The target is a DUF664 domain-containing protein.

Target sequence: MGAGVVSDDVLDRLREGLEALAAAVAGLPAERLERRPEEPGGWTARQVLAHLADFELMAAVRVRTVLSVDRPALASYGQEEFTDRFTWLETAEEALERFTVNRKATLRVVAALTPADLERVGVHPERGEEPLRRTLEMLARHDRAHLEQLVRARG

Starting minibinder sequence: LEEILKELREEYKEILKPYNAVLRKIEKPYKELREVKKALKESGNEDEELKKLEAKLEKEIAELQKIMRPIDFKLNEVDRAYRKVKRLSQ

Every structure and every effect on binding described here is computationally predicted rather than measured.

The first design combines V22I and D72N and ranks level with the starting sequence, which remains the baseline. Binder position 22 makes no lasting contact with either side chain. On helix 2, Asp72 forms salt bridges with target Arg36 and Arg46, whereas Asn72 hydrogen-bonds to Arg36 and rests against target Trp88. These contacts, with a new salt bridge from binder Arg80 to target Asp84, may offset the lost charge.

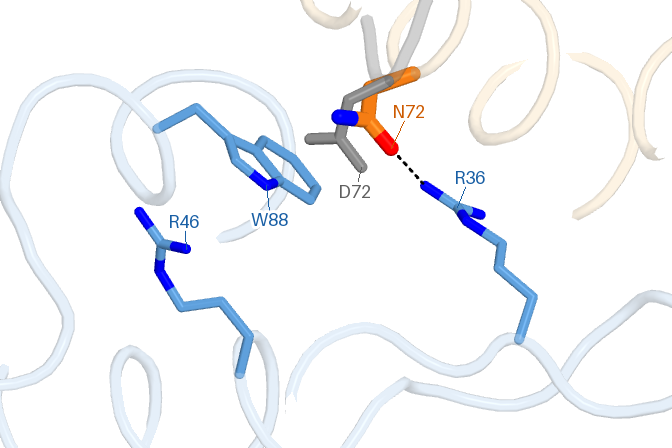
D72N beside target Arg36, Arg46 and Trp88, with the old side chain in gray, the new one in orange and target residues in blue. Throughout, dashed lines are the polar contacts of just the one model drawn; a bond that most other predictions lack is treated as absent in the text.

F73M is computed to be neutral and is not kept. Binder Phe73 lies against target Trp88, while Met73 finds no steady partner, so this aromatic contact appears dispensable.

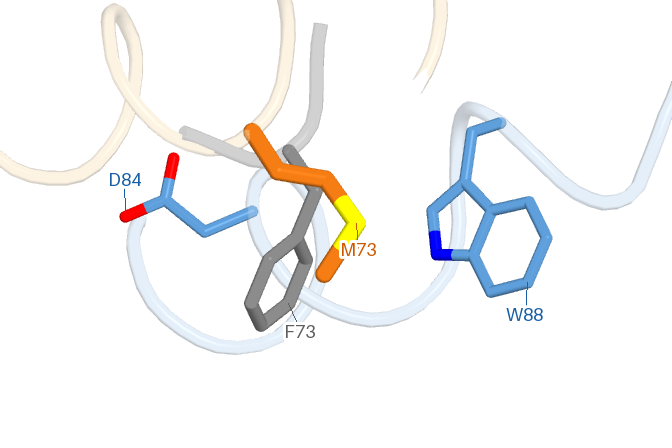
F73M with target Asp84 and Trp88.

Y30H, on helix 1, outperforms the baseline in silico. Binder Tyr30 touches only target Ala30. His30 keeps that contact, adds target Pro29 and hydrogen-bonds to target Glu93, while binder Glu27 also engages Pro29 and Ala30. The smaller ring plausibly fits this loop-to-helix junction while offering an NH to the carboxylate. His30 joins the baseline.

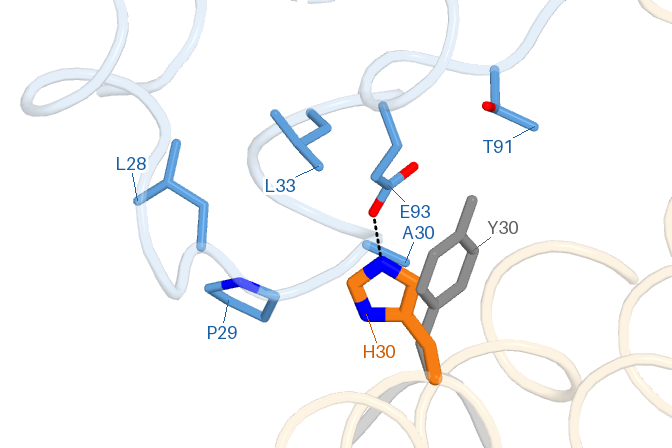
Y30H among target residues including Pro29, Ala30 and Glu93.

With L23P and N76Q, the design ranks far lower, and both changes are dropped. Binder Leu23 covers target Ala30, Glu31 and Glu34; Pro23 reaches only Glu31 and, lacking a backbone NH, may distort helix 1. Binder Asn76 hydrogen-bonds to target Arg36, Gln47 and the Asp84 backbone, but the longer Gln76 merely leans on Asp84. Either change could account for the drop.

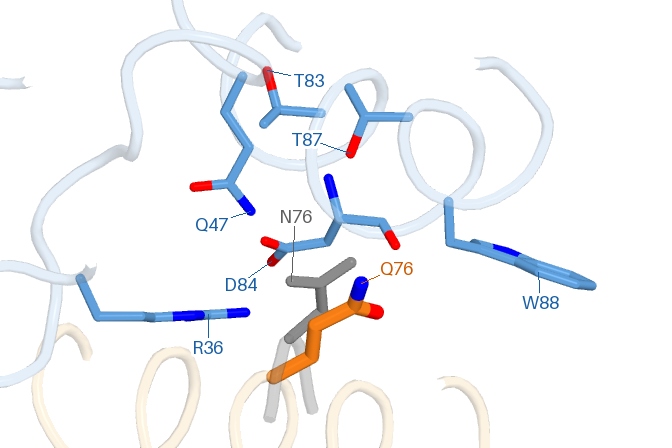
N76Q near target Arg36, Gln47 and Asp84.

E7K leaves the ranking about where it was, and the baseline stands. Neither Glu7 nor Lys7 of the binder holds a target contact, which probably explains why reversing the charge matters so little.

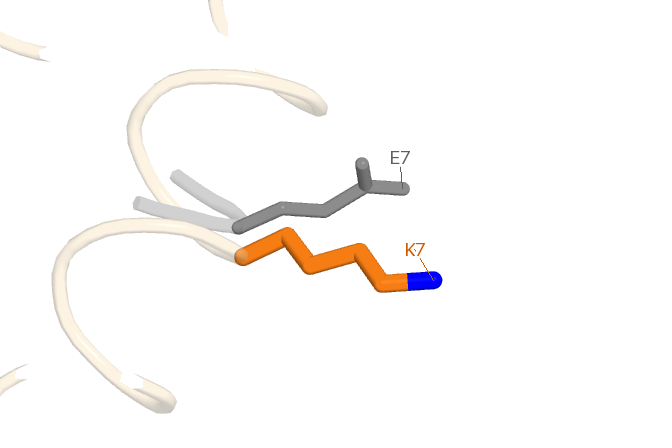
E7K, with no target residue near enough to draw.

Together, Y12F, E27Q and F73D are computed to be unfavorable and are discarded. Without its hydroxyl, binder residue 12 loses a hydrogen bond to the target Pro37 backbone. Binder Gln27 engages only target Glu31, giving up Pro29 and Ala30, and binder Asp73 leaves target Trp88. Contacts thin at several sites, so the cost cannot be assigned to one change.

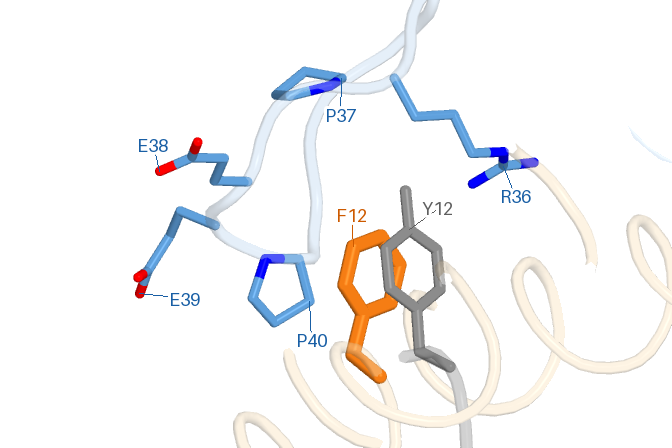
Y12F along the target loop from Arg36 to Pro40.

M68A with F73N gives a poorer predicted binder, so neither is retained. Binder Met68 lies against target Glu34, a contact the short Ala68 loses, and Asn73 only grazes target Trp88. Since F73M gave up Trp88 at no evident cost, the cause may be the truncation at 68 or asparagine's polarity and weak helix preference.

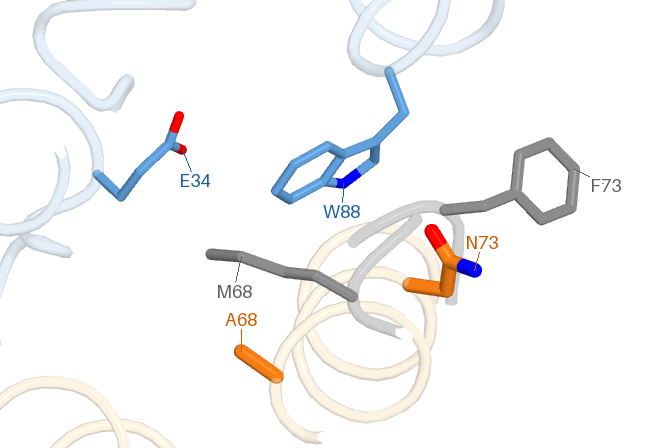
M68A and F73N with target Glu34 and Trp88.

The pair R69M and R80Q performs on a par with the baseline in silico and is not adopted. Binder Met69 stays against target Trp88 but lacks arginine's hydrogen bond to the target Leu89 backbone. R80Q removes a positive charge near target Arg85 and adds a hydrogen bond to target Asp84. Gains and losses may cancel.

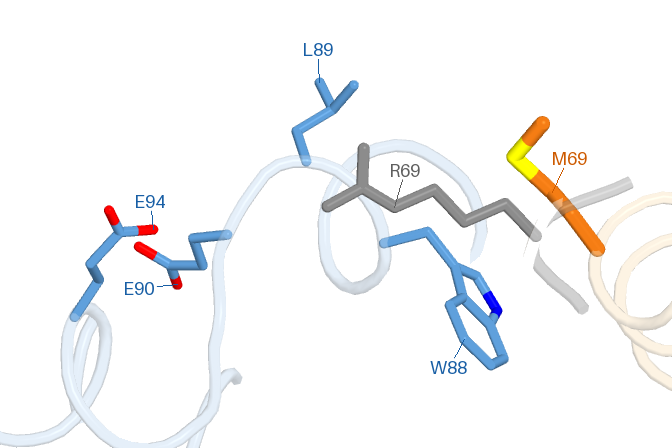
R69M beside target Trp88, Leu89, Glu90 and Glu94.

L23E ranks about the same, and leucine stays. Binder Glu23 gives up the packing against target Ala30, Glu31 and Glu34 and brings a like charge close to Glu34. The contacts do not explain why this is tolerated, but the result suggests that lost packing at 23 was not by itself the problem in the proline design.

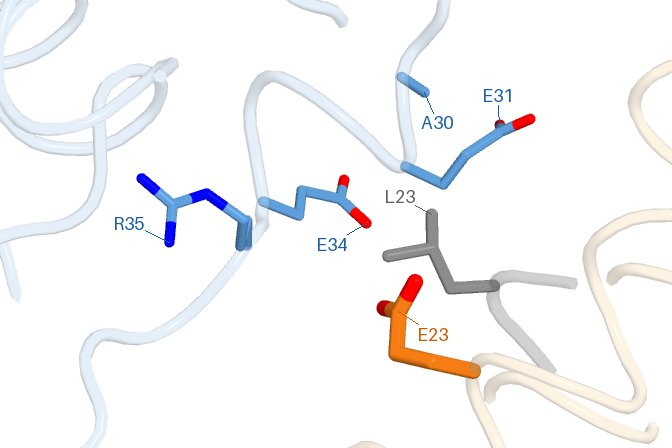
L23E facing target Ala30, Glu31, Glu34 and Arg35.

Combining Y12I, L23E and D79T yields a far poorer predicted binder, which is set aside. Its placement on the target is too uncertain to read new contacts. In the baseline, binder Tyr12 lines the target loop from Pro37 to Pro40, and binder Asp79 pairs with target Arg36 and hydrogen-bonds to the Gly41 backbone. As L23E alone was neutral, suspicion falls on the β-branched replacements at 12 and 79, or on the combination.

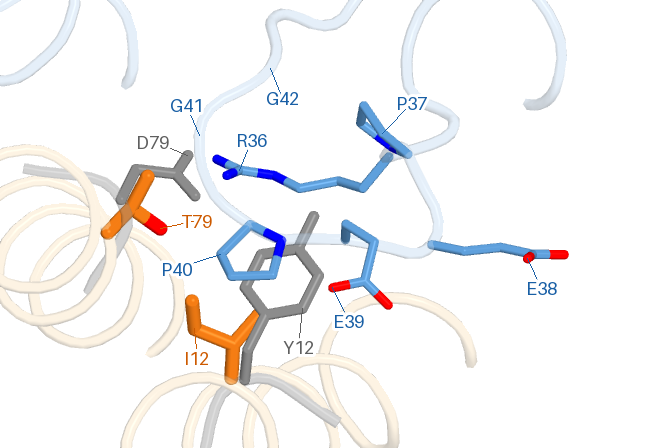
Y12I and D79T, laid onto the earlier design's pose, with target Arg36 through Gly42.

Y82L underperforms in silico and is not carried forward. Binder Leu82 still meets target Pro40, as Tyr82 does, but binder Arg9 loses Pro40 and binder Tyr12 loses target Glu39. Aromatic rings stack well on proline, so a flat face may seat this loop better than a branched aliphatic group.

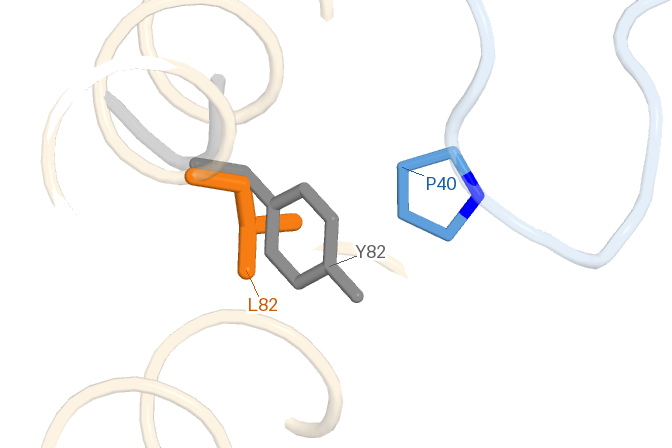
Y82L at target Pro40, with the old binder laid onto the new pose.

A design carrying Y19R, L75R and R80I ranks lower, leaving the baseline unchanged. Binder Tyr19 and Leu75 both rest against target Arg36, and arginines in their place crowd it with positive charge. That repulsion may outweigh Arg19's new salt bridge to target Glu34. Binder Ile80 keeps the contact with target Asp84, and its own effect is not isolated.

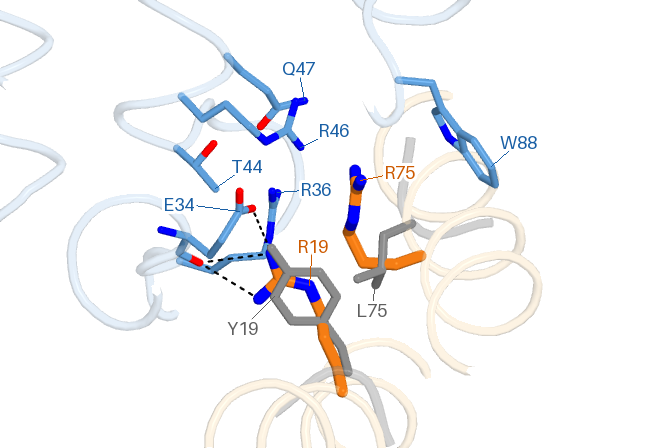
Y19R and L75R near target Glu34, Arg36 and Arg46.

E27N plus R34Y is computed to be favorable, and both enter the baseline. Binder Asn27 keeps the hydrogen bonds to the target Ala30 and Glu31 backbone, though it sheds the packing on Pro29 and Ala30. Binder Tyr34 stays against target Gly27 without arginine's bond to the Leu28 backbone, and binder His30 gains a bond to the Ala30 backbone. Removing an acid near target Glu31 may help, but neither change is tested alone.

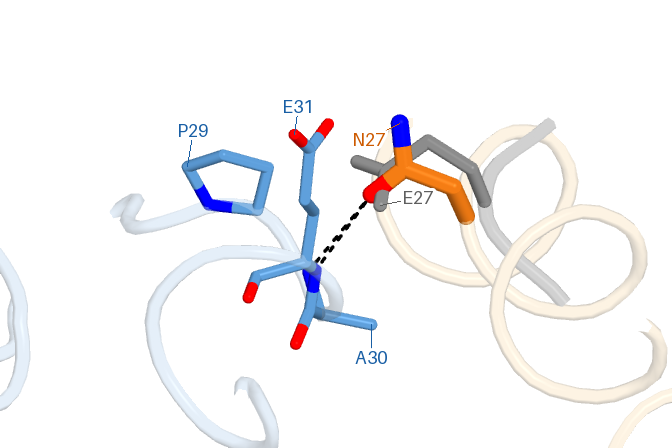
E27N beside target Pro29, Ala30 and Glu31.

R9Q, Q65I and F73N jointly underperform in silico and are dropped. At binder position 9, a salt bridge to target Glu39 becomes a hydrogen bond from neutral glutamine, a plausible cost. Binder Gln65 only brushes target Thr91, and Ile65 has no stable contact. Binder Asn73 now hydrogen-bonds to target Trp88, while binder Arg69 loses its bond to the target Leu89 backbone.

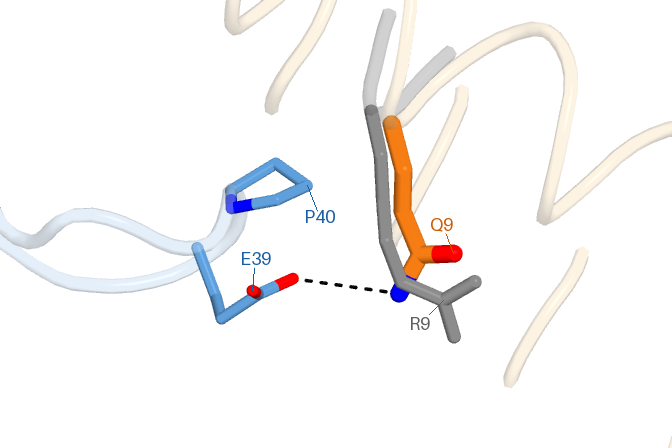
R9Q with target Glu39 and Pro40.

With Q65R, M68Q and Y82F, the design ranks higher and becomes the baseline. Binder Arg65 forms a salt bridge with target Glu34, and binder Gln68 replaces methionine's packing with a hydrogen bond to the same residue. Binder Phe82 keeps a ring on target Pro40. Giving Glu34 complementary polar partners is a likely benefit, although the individual contributions are unresolved.

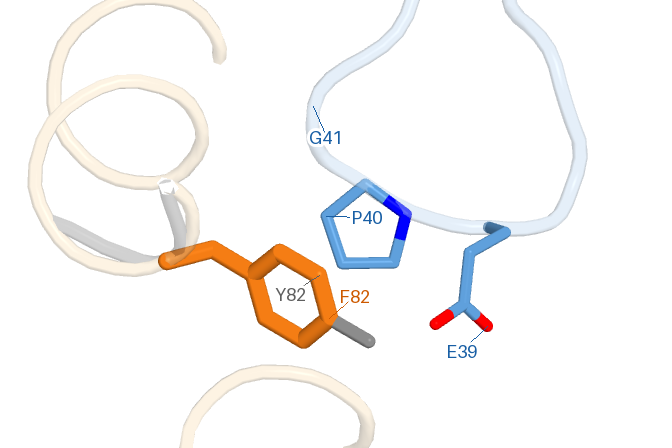
Y82F next to target Glu39, Pro40 and Gly41.

L23K with D79Y is computed to be unfavorable, and neither is kept. Binder Lys23 gains a salt bridge to target Glu31 but leaves Ala30. Binder Tyr79 spreads over target Pro40, Gly41 and Gly42, forfeiting aspartate's salt bridge to Arg36 and its bond to the Gly41 backbone. Binder Tyr12 also loses its bond to target Pro37, suggesting that the bulky ring disturbs the fit along this loop.

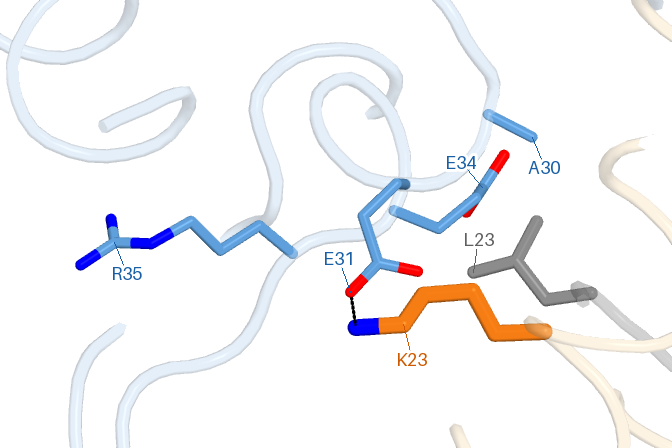
L23K facing target Ala30, Glu31, Glu34 and Arg35.

The best design overall carries E27N, Y30H, R34Y, Q65R, M68Q and Y82F. It ranks far higher than the start, and its interface is predicted with confidence.

Final sequence: LEEILKELREEYKEILKPYNAVLRKINKPHKELYEVKKALKESGNEDEELKKLEAKLEKEIAELRKIQRPIDFKLNEVDRAFRKVKRLSQ

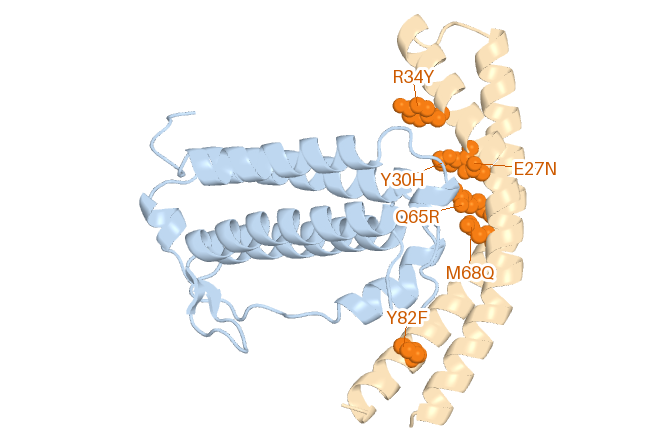
The final complex, with the target in pale blue, the binder in pale orange and side chains that differ from the start as orange spheres.

The predictions favor a binder that surrounds target Arg36 with acidic or neutral polar groups at positions 72, 76 and 79 and uncharged packing from 16, 19 and 75. Asparagine appears acceptable at 72, whereas every design replacing Asn76 or Asp79 ranks lower, always alongside other changes. For the target loop around Pro40, they favor binder Arg9, Tyr12 and an aromatic ring at 82.

Target acids appear best met by hydrogen-bond donors and positive charges: binder His30 at Glu93, the only gain isolated to a single change, and binder Arg65 and Gln68 at Glu34. Binder Arg83 and Arg87 pair with target Glu80 but were never varied. Along target Gly27 to Glu31, binder Asn27 and Tyr34 are favored as a pair.

Binder positions 7, 23 and 73 each tolerate the lone substitution tried. The predictions disfavor leucine at 82 and, on the evidence of combined changes, proline within helix 1, positive charges beside target Arg36, and aspartate or asparagine at 73.